Engineer: The antibody Fv covers a helix, neighbouring strands and several basic loops on the ribonuclease P protein component from Calditrichota.

The target sequence: MSSKKFALPRKKILKRAAEIQAVFDAGIKRSGKYLTLFLKPESVGHEKFAVFINRRVGKAVQRNRMKRLIREIYRLHPDWFRGYSVIIYIKRFRDDYHYLEREVHQLLSRQA

The starting design: VH: EVQLVESGGGLVQPGGSLRLSCAASGFTLSNYDMHWVRQAPGKGLEWVASIDSYDDFTSYADSVKGRFTISADTSKNTAYLQMNSLRAEDTAVYYCARYRYINIGGSPFLMADYWGQGTLVTVSS VL: DIQMTQSPSSLSASVGDRVTITCRASQSIFSALAWYQQKPGKAPKLLIYSGSTLQSGVPSRFSGSRSGTDFTLTISSLQPEDFATYYCQQYLYGRDTFGQGTKVEIK

The predicted pose of the binder on its target:
Amino acid sequence: MSSKKFALPRKKILKRAAEIQAVFDAGIKRSGKYLTLFLKPESVGHEKFAVFINRRVGKAVQRNRMKRLIREIYRLHPDWFRGYSVIIYIKRFRDDYHYLEREVHQLLSRQA
Amino acid sequence: EVQLVESGGGLVQPGGSLRLSCAASGFTLSNYDMHWVRQAPGKGLEWVASIDSYDDFTSYADSVKGRFTISADTSKNTAYLQMNSLRAEDTAVYYCARYRYINIGGSPFLMADYWGQGTLVTVSS
Amino acid sequence: DIQMTQSPSSLSASVGDRVTITCRASQSIFSALAWYQQKPGKAPKLLIYSGSTLQSGVPSRFSGSRSGTDFTLTISSLQPEDFATYYCQQYLYGRDTFGQGTKVEIK
């Protein structure tokens, strides 16, 4: 049995202003204490992702830390985001991966 | 299309209370932040309060904090402003406004895209 | 809070004139600035957001620009329907503040 390389889902970054605005305008928003998720229905395989942060949250080092935690949550849970392009907006500082992971999961589980 | 209709304004004595309503149509309230902005007679615009209609996160201007409460009922597609301990300086036309997220250089910001026609609140002896 | 200093407080101009209104922010707001038009007895109407982006349905004679913390609204050829009061608004941090307004009167 020859080995076949398993292609991991490729994370796609929302970079183009029009694409970012389209996610905001798609109108599925789920807000928690630290995070707001913006969701846009998307064809499977075409999902994109961005993390944004309120500039008043902490200092630059802390903001970068929060973004890294959120990127890691996205990377480790591809099934959670299947069928959606998503923006995760950080509103408040919380350097706690597991708390943020639970909040993301809870927000994804809410009905609109 | 998108419409915001304020109601509940009127004449009230200092120390009194009023509750303003903002009925929204043409969009789902829970997908937007809702704000109240007021305009005193002959004066400019002053932001008053905001709510994220989905999780009820609220913010207030210092001039109204502790006296005013913004709320939303997503099942009725309506935002509210409860105004207590009213003062003469609260006399104004009160607008509700829908805020949407705007991307600026990869950062999200909120700005008003639609406004109601306003409701007049007069606080006078 | 971020203060917005708008100037002039009023101006008179003729139809066809180029009109310029400025707002200065008390600190950097990047491009988080909107311009609104308000006619007497009416709600404000969004003209420009993100400093220079024209809102859909707004005539192309309106334009916005930024230089540092200074923002400019320009009406390239004033029309009779442009009689109104104009406000700038910063929306950087969710505690929005407005300029004092500029009343534009047609001679």

How should I read the results?

Analyst: Every structure and binding effect here is computed, not measured. Numbering runs sequentially along each chain. Binder residues are marked heavy or light; the rest are the target's. Each trial is compared with the working design, the best so far.

Engineer: What does heavy Phe57Tyr do, in CDR-H2?

Analyst: It is predicted to be neutral. Phenylalanine only grazes Arg92 and tyrosine rests against it, but the closer contact brings no evident gain. Phenylalanine stays.

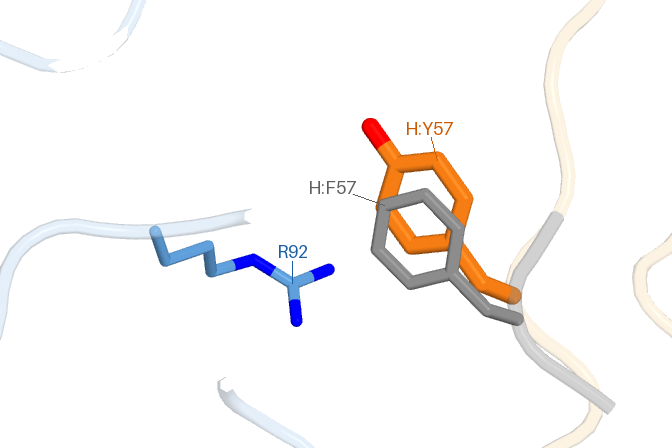
Heavy Phe57Tyr beside Arg92, with the old side chain gray, the new one orange and target residues blue. These views use one predicted model apiece and draw its polar contacts as dashes; some don't hold up in repeat predictions, and the text doesn't count them.

Engineer: And heavy Ser30Lys, in CDR-H1?

Analyst: That is expected to reduce affinity. Serine sits at the fringe of Lys29, and with lysine no reliable binding position emerges. Repulsion between like charges is a possible cause. The mutation is dropped.

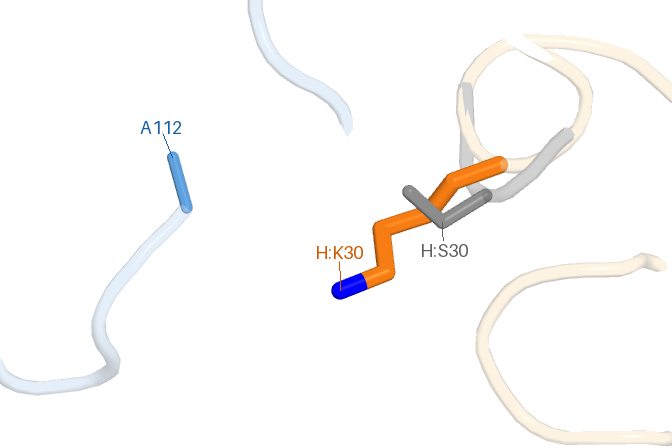
Heavy Ser30Lys, shown with Ala112.

Engineer: What about heavy Tyr101Leu, in CDR-H3?

Analyst: It is predicted to be harmful. Tyrosine lies against Phe24, Phe38 and Tyr89, while its backbone hydrogen-bonds to Gln21. With leucine the complex is uncertain, perhaps because a smaller side chain cannot cover that aromatic patch. Tyrosine remains.

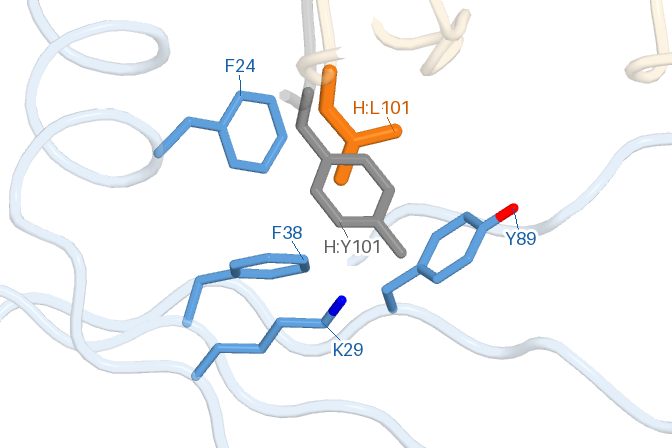
Heavy Tyr101Leu amid Phe24, Lys29, Phe38 and Tyr89.

Engineer: How do heavy Asn103Lys and heavy Gly106Ser fare together in that loop?

Analyst: The pair is predicted to be deleterious. The asparagine contacts Ile20 and Phe24, and the glycine brushes Phe52. The variant cannot be placed with confidence. Charge near hydrophobic residues or lost glycine flexibility could be responsible, and neither mutation is kept.

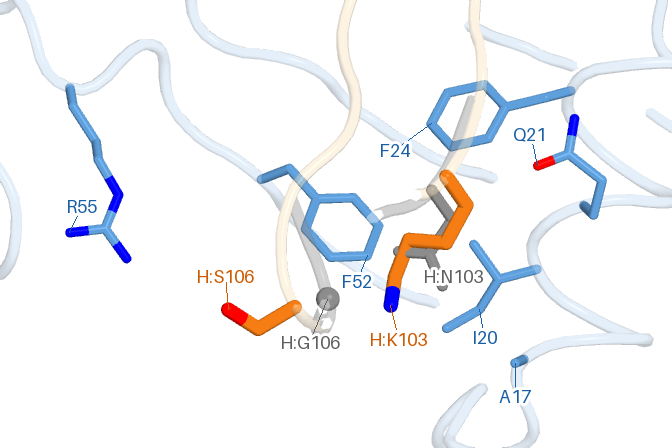
Heavy Asn103Lys and heavy Gly106Ser near Ile20, Gln21, Phe24 and Phe52.

Engineer: What happens with heavy Tyr54Lys, in CDR-H2?

Analyst: It is expected to reduce affinity. Tyrosine leans on Arg30, Ser31 and Arg110, whereas lysine leaves the binding arrangement unresolved. Those arginines probably disfavor another positive charge, and the working design stands.

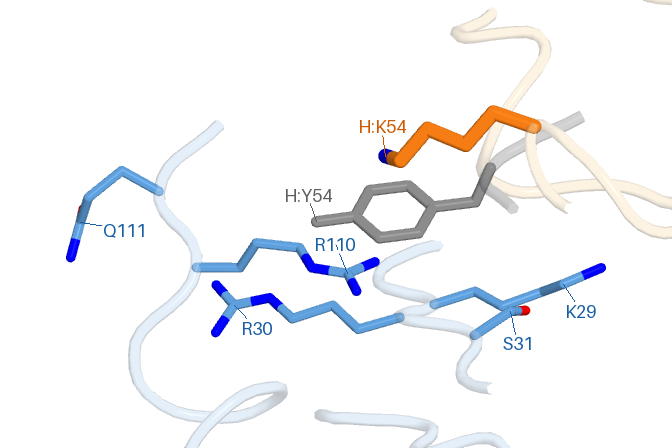
Heavy Tyr54Lys with Arg30, Ser31 and Arg110.

Engineer: What about heavy Asn103Phe with light Leu92Tyr, in CDR-L3?

Analyst: Together they are expected to enhance affinity greatly, and both enter the working design. Phenylalanine retains asparagine's contacts, including the backbone hydrogen bond to Gln21, and also reaches Ala17 and Phe52, plausibly burying more hydrophobic surface. The tyrosine touches and hydrogen-bonds to Arg55, where leucine has no steady partner.

Elsewhere, heavy Tyr54 gains a hydrogen bond to Arg110, while light Phe30 loses Arg55 and light Tyr93 loses Arg56. This trial cannot divide the credit between the mutations.

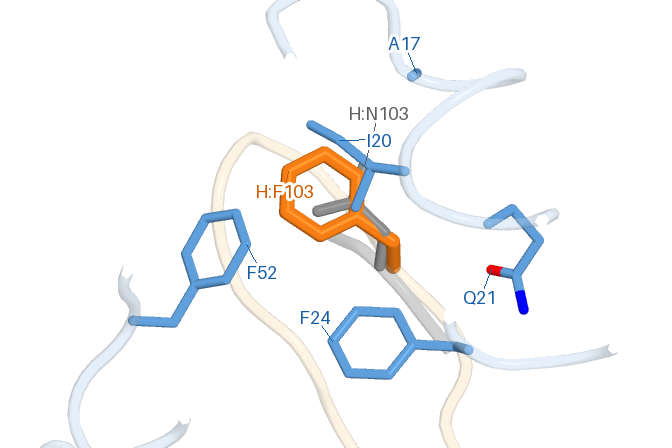
Heavy Asn103Phe among Ala17, Ile20, Gln21, Phe24 and Phe52.

Engineer: And heavy Tyr54Asp?

Analyst: It is predicted to be beneficial and is carried forward. Aspartate replaces tyrosine's hydrogen bond to Arg110 with a salt bridge and hydrogen-bonds to the Ser31 backbone. Given the lysine result, this site seems to prefer negative charge. The heavy Ser30 backbone also bonds to Lys29, and light Tyr93 regains Arg56, though light Tyr92 lets go of Arg55.

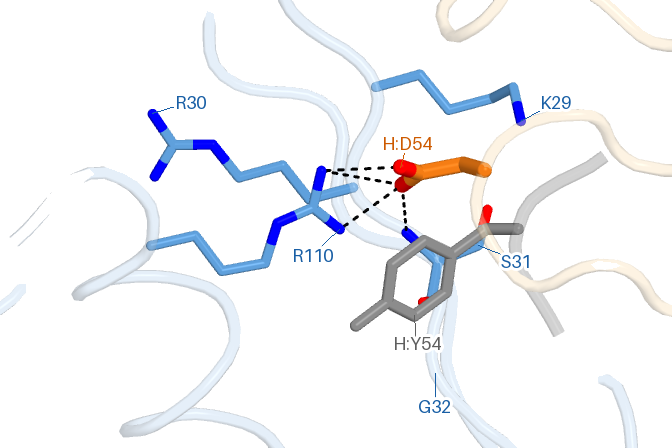
Heavy Tyr54Asp beside Ser31 and Arg110.

Engineer: What of heavy Ser30Trp with heavy Ile102Ser, in CDR-H3?

Analyst: They are predicted to be strongly deleterious, so neither stays. Tryptophan meets Ala112, but the backbone bond to Lys29 disappears. Heavy position 102 only skims Gln21 either way. Heavy Tyr101 loses Tyr89, while light Tyr92 recovers its bond to Arg55. Tryptophan's bulk may shift the binder, although either mutation could be to blame.

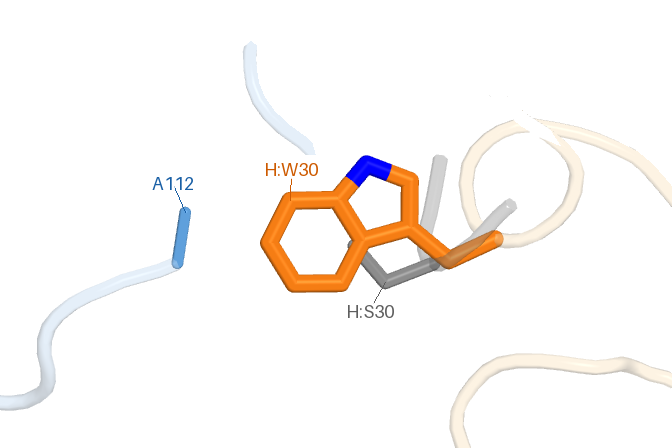
Heavy Ser30Trp next to Ala112.

Engineer: How does heavy Asp52Ala do, in CDR-H2?

Analyst: The prediction is that it is harmful. Aspartate forms salt bridges with Lys29 and Lys91 and hydrogen-bonds to Ser31; alanine hardly reaches Lys29. Heavy Ser30 also loses Lys29, and heavy Asp54 its bridge to Arg110. The aspartate appears to organize this region, and it stays.

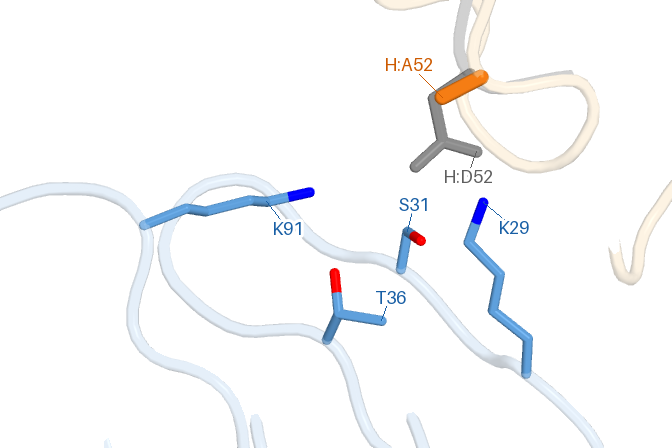
Heavy Asp52Ala with Lys29, Ser31 and Lys91.

Engineer: And heavy Phe57Asp?

Analyst: It is predicted to be helpful and joins the working design. A ring resting against Arg92 gives way to a salt bridge with it. That pairing apparently outweighs heavy Asp52 losing its bridge to Lys91 and heavy Tyr101 losing Tyr89.

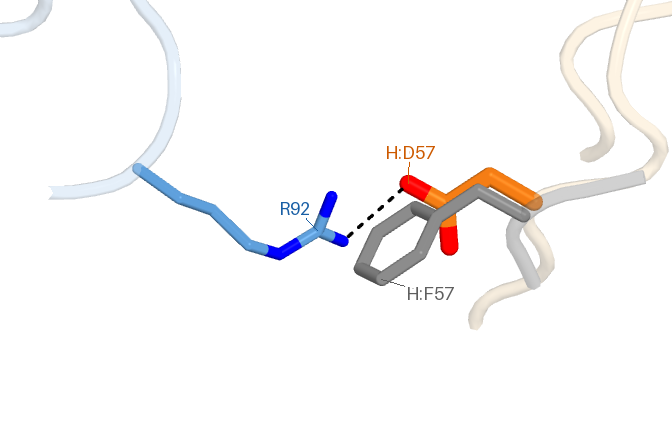
Heavy Phe57Asp beside Arg92.

Engineer: What does heavy Ile102Val change?

Analyst: It is predicted to be harmless but no improvement, so isoleucine stays. Both side chains make only glancing contact with Gln21, which may explain the tolerance. Heavy Tyr101 regains Tyr89 without evident benefit.

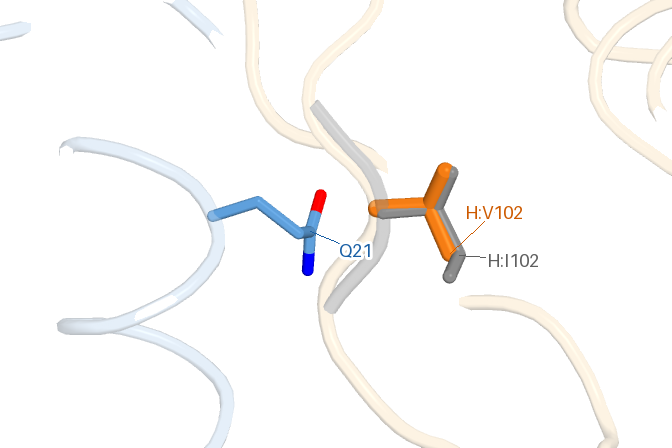
Heavy Ile102Val near Gln21.

Engineer: What about heavy Phe103Ser?

Analyst: Affinity is expected to fall. Serine holds on to Phe24 but gives up Ala17, Ile20, Phe52 and the backbone bond to Gln21. This single mutation supports a role for the large hydrophobic ring, which is retained.

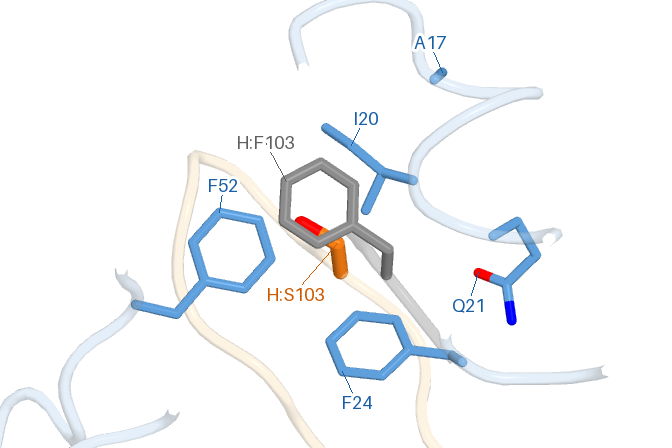
Heavy Phe103Ser among Ala17, Ile20, Gln21, Phe24 and Phe52.

Engineer: And light Tyr93Asp, in CDR-L3?

Analyst: It is predicted to be neutral and is not adopted. Tyrosine lies along Asn54, Arg55 and Arg56, with a backbone hydrogen bond to Arg56, while aspartate just brushes Arg56. The contacts do not explain why that loss costs so little.

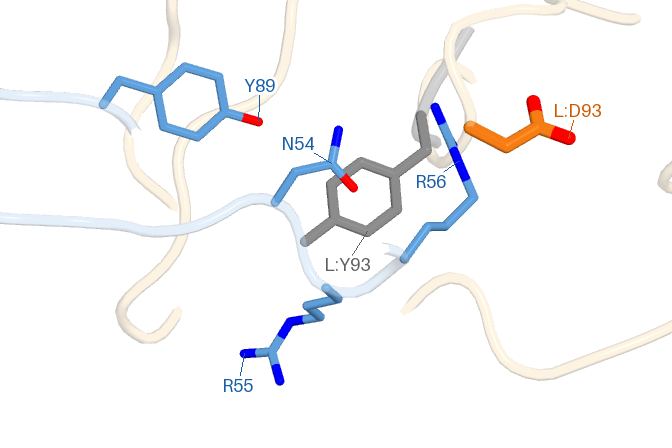
Light Tyr93Asp with Asn54, Arg55 and Arg56.

Engineer: How does heavy Asp55Ser fare, in CDR-H2?

Analyst: Affinity is expected to stay about the same, and aspartate remains. Serine keeps the Ser31 contact and swaps the Lys91 salt bridge for a hydrogen bond. Heavy Asp52 and heavy Asp57 both pick up bridges to Lys91, probably compensating.

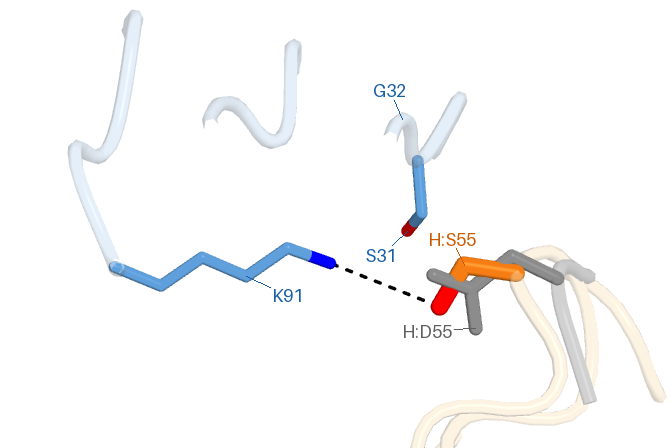
Heavy Asp55Ser near Ser31 and Lys91.

Engineer: What if heavy Asp55Ser comes with light Gly94Glu, in CDR-L3?

Analyst: The combination is predicted to be neutral and is left out. Serine still touches Ser31 but loses Lys91, which heavy Asp57 bridges instead. Glycine has no steady partner, glutamate only grazes Arg56, and light Tyr93 loses Asn54. The added charge forms no salt bridge and seems to contribute little.

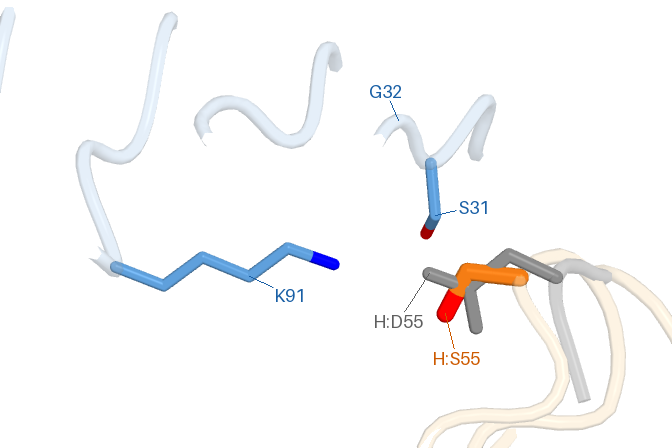
Heavy Asp55Ser, shown with Ser31, Gly32 and Lys91.

Engineer: And heavy Asp57Gln?

Analyst: That is predicted to be deleterious, so aspartate stays. The Arg92 salt bridge becomes a hydrogen bond, and light Tyr93 loses Asn54. Aspartate outperforms both glutamine and phenylalanine, and tyrosine only matches phenylalanine, so charge is the likely advantage.

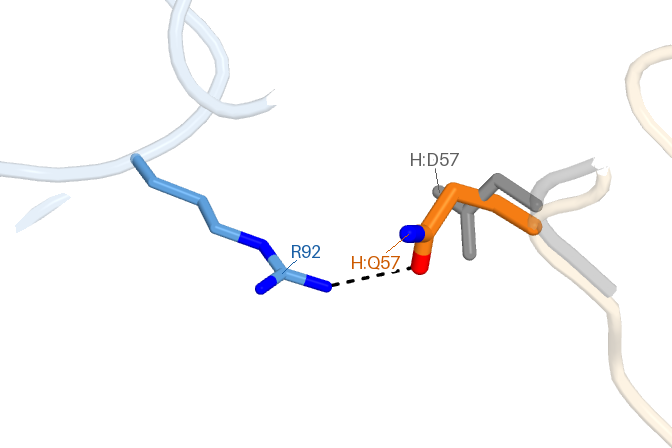
Heavy Asp57Gln beside Arg92.

Engineer: Which design is best overall?

Analyst: The one with heavy Tyr54Asp, heavy Phe57Asp, heavy Asn103Phe and light Leu92Tyr. It is predicted to bind far better than the start, with a confidently modelled interface.

Its sequence: VH: EVQLVESGGGLVQPGGSLRLSCAASGFTLSNYDMHWVRQAPGKGLEWVASIDSDDDDTSYADSVKGRFTISADTSKNTAYLQMNSLRAEDTAVYYCARYRYIFIGGSPFLMADYWGQGTLVTVSS VL: DIQMTQSPSSLSASVGDRVTITCRASQSIFSALAWYQQKPGKAPKLLIYSGSTLQSGVPSRFSGSRSGTDFTLTISSLQPEDFATYYCQQYYYGRDTFGQGTKVEIK

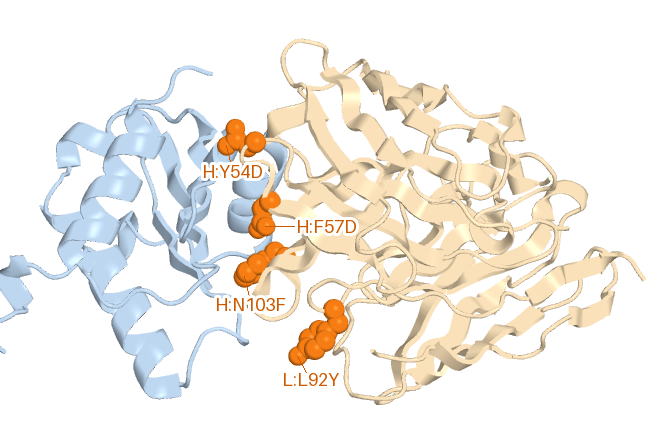
The final complex, with the target pale blue, the binder pale orange and side chains that differ from the start as orange spheres.

Engineer: What does this target want from a binder?

Analyst: The predictions favor aromatic side chains over the hydrophobic patch around Phe24: heavy Tyr101 reaching Phe38, and heavy Phe103 reaching Ile20 and Phe52. Alongside, they favor acids paired with basic residues: heavy Asp52 with Lys29, heavy Asp54 with Arg110 and heavy Asp57 with Arg92. Heavy Arg100 bridges to Asp25 and heavy Pro108 touches Phe24 and Tyr89, but both are untested.

Heavy positions 55 and 102 and light position 93 tolerate some change, while acids near Arg56 bring no predicted gain. Light Tyr92 has no steady final contact, so its contribution is uncertain. The predictions argue against lysine at heavy 30 or 54, shrinking the aromatics at heavy 101 or 103, and removing the charge at heavy 52 or 57.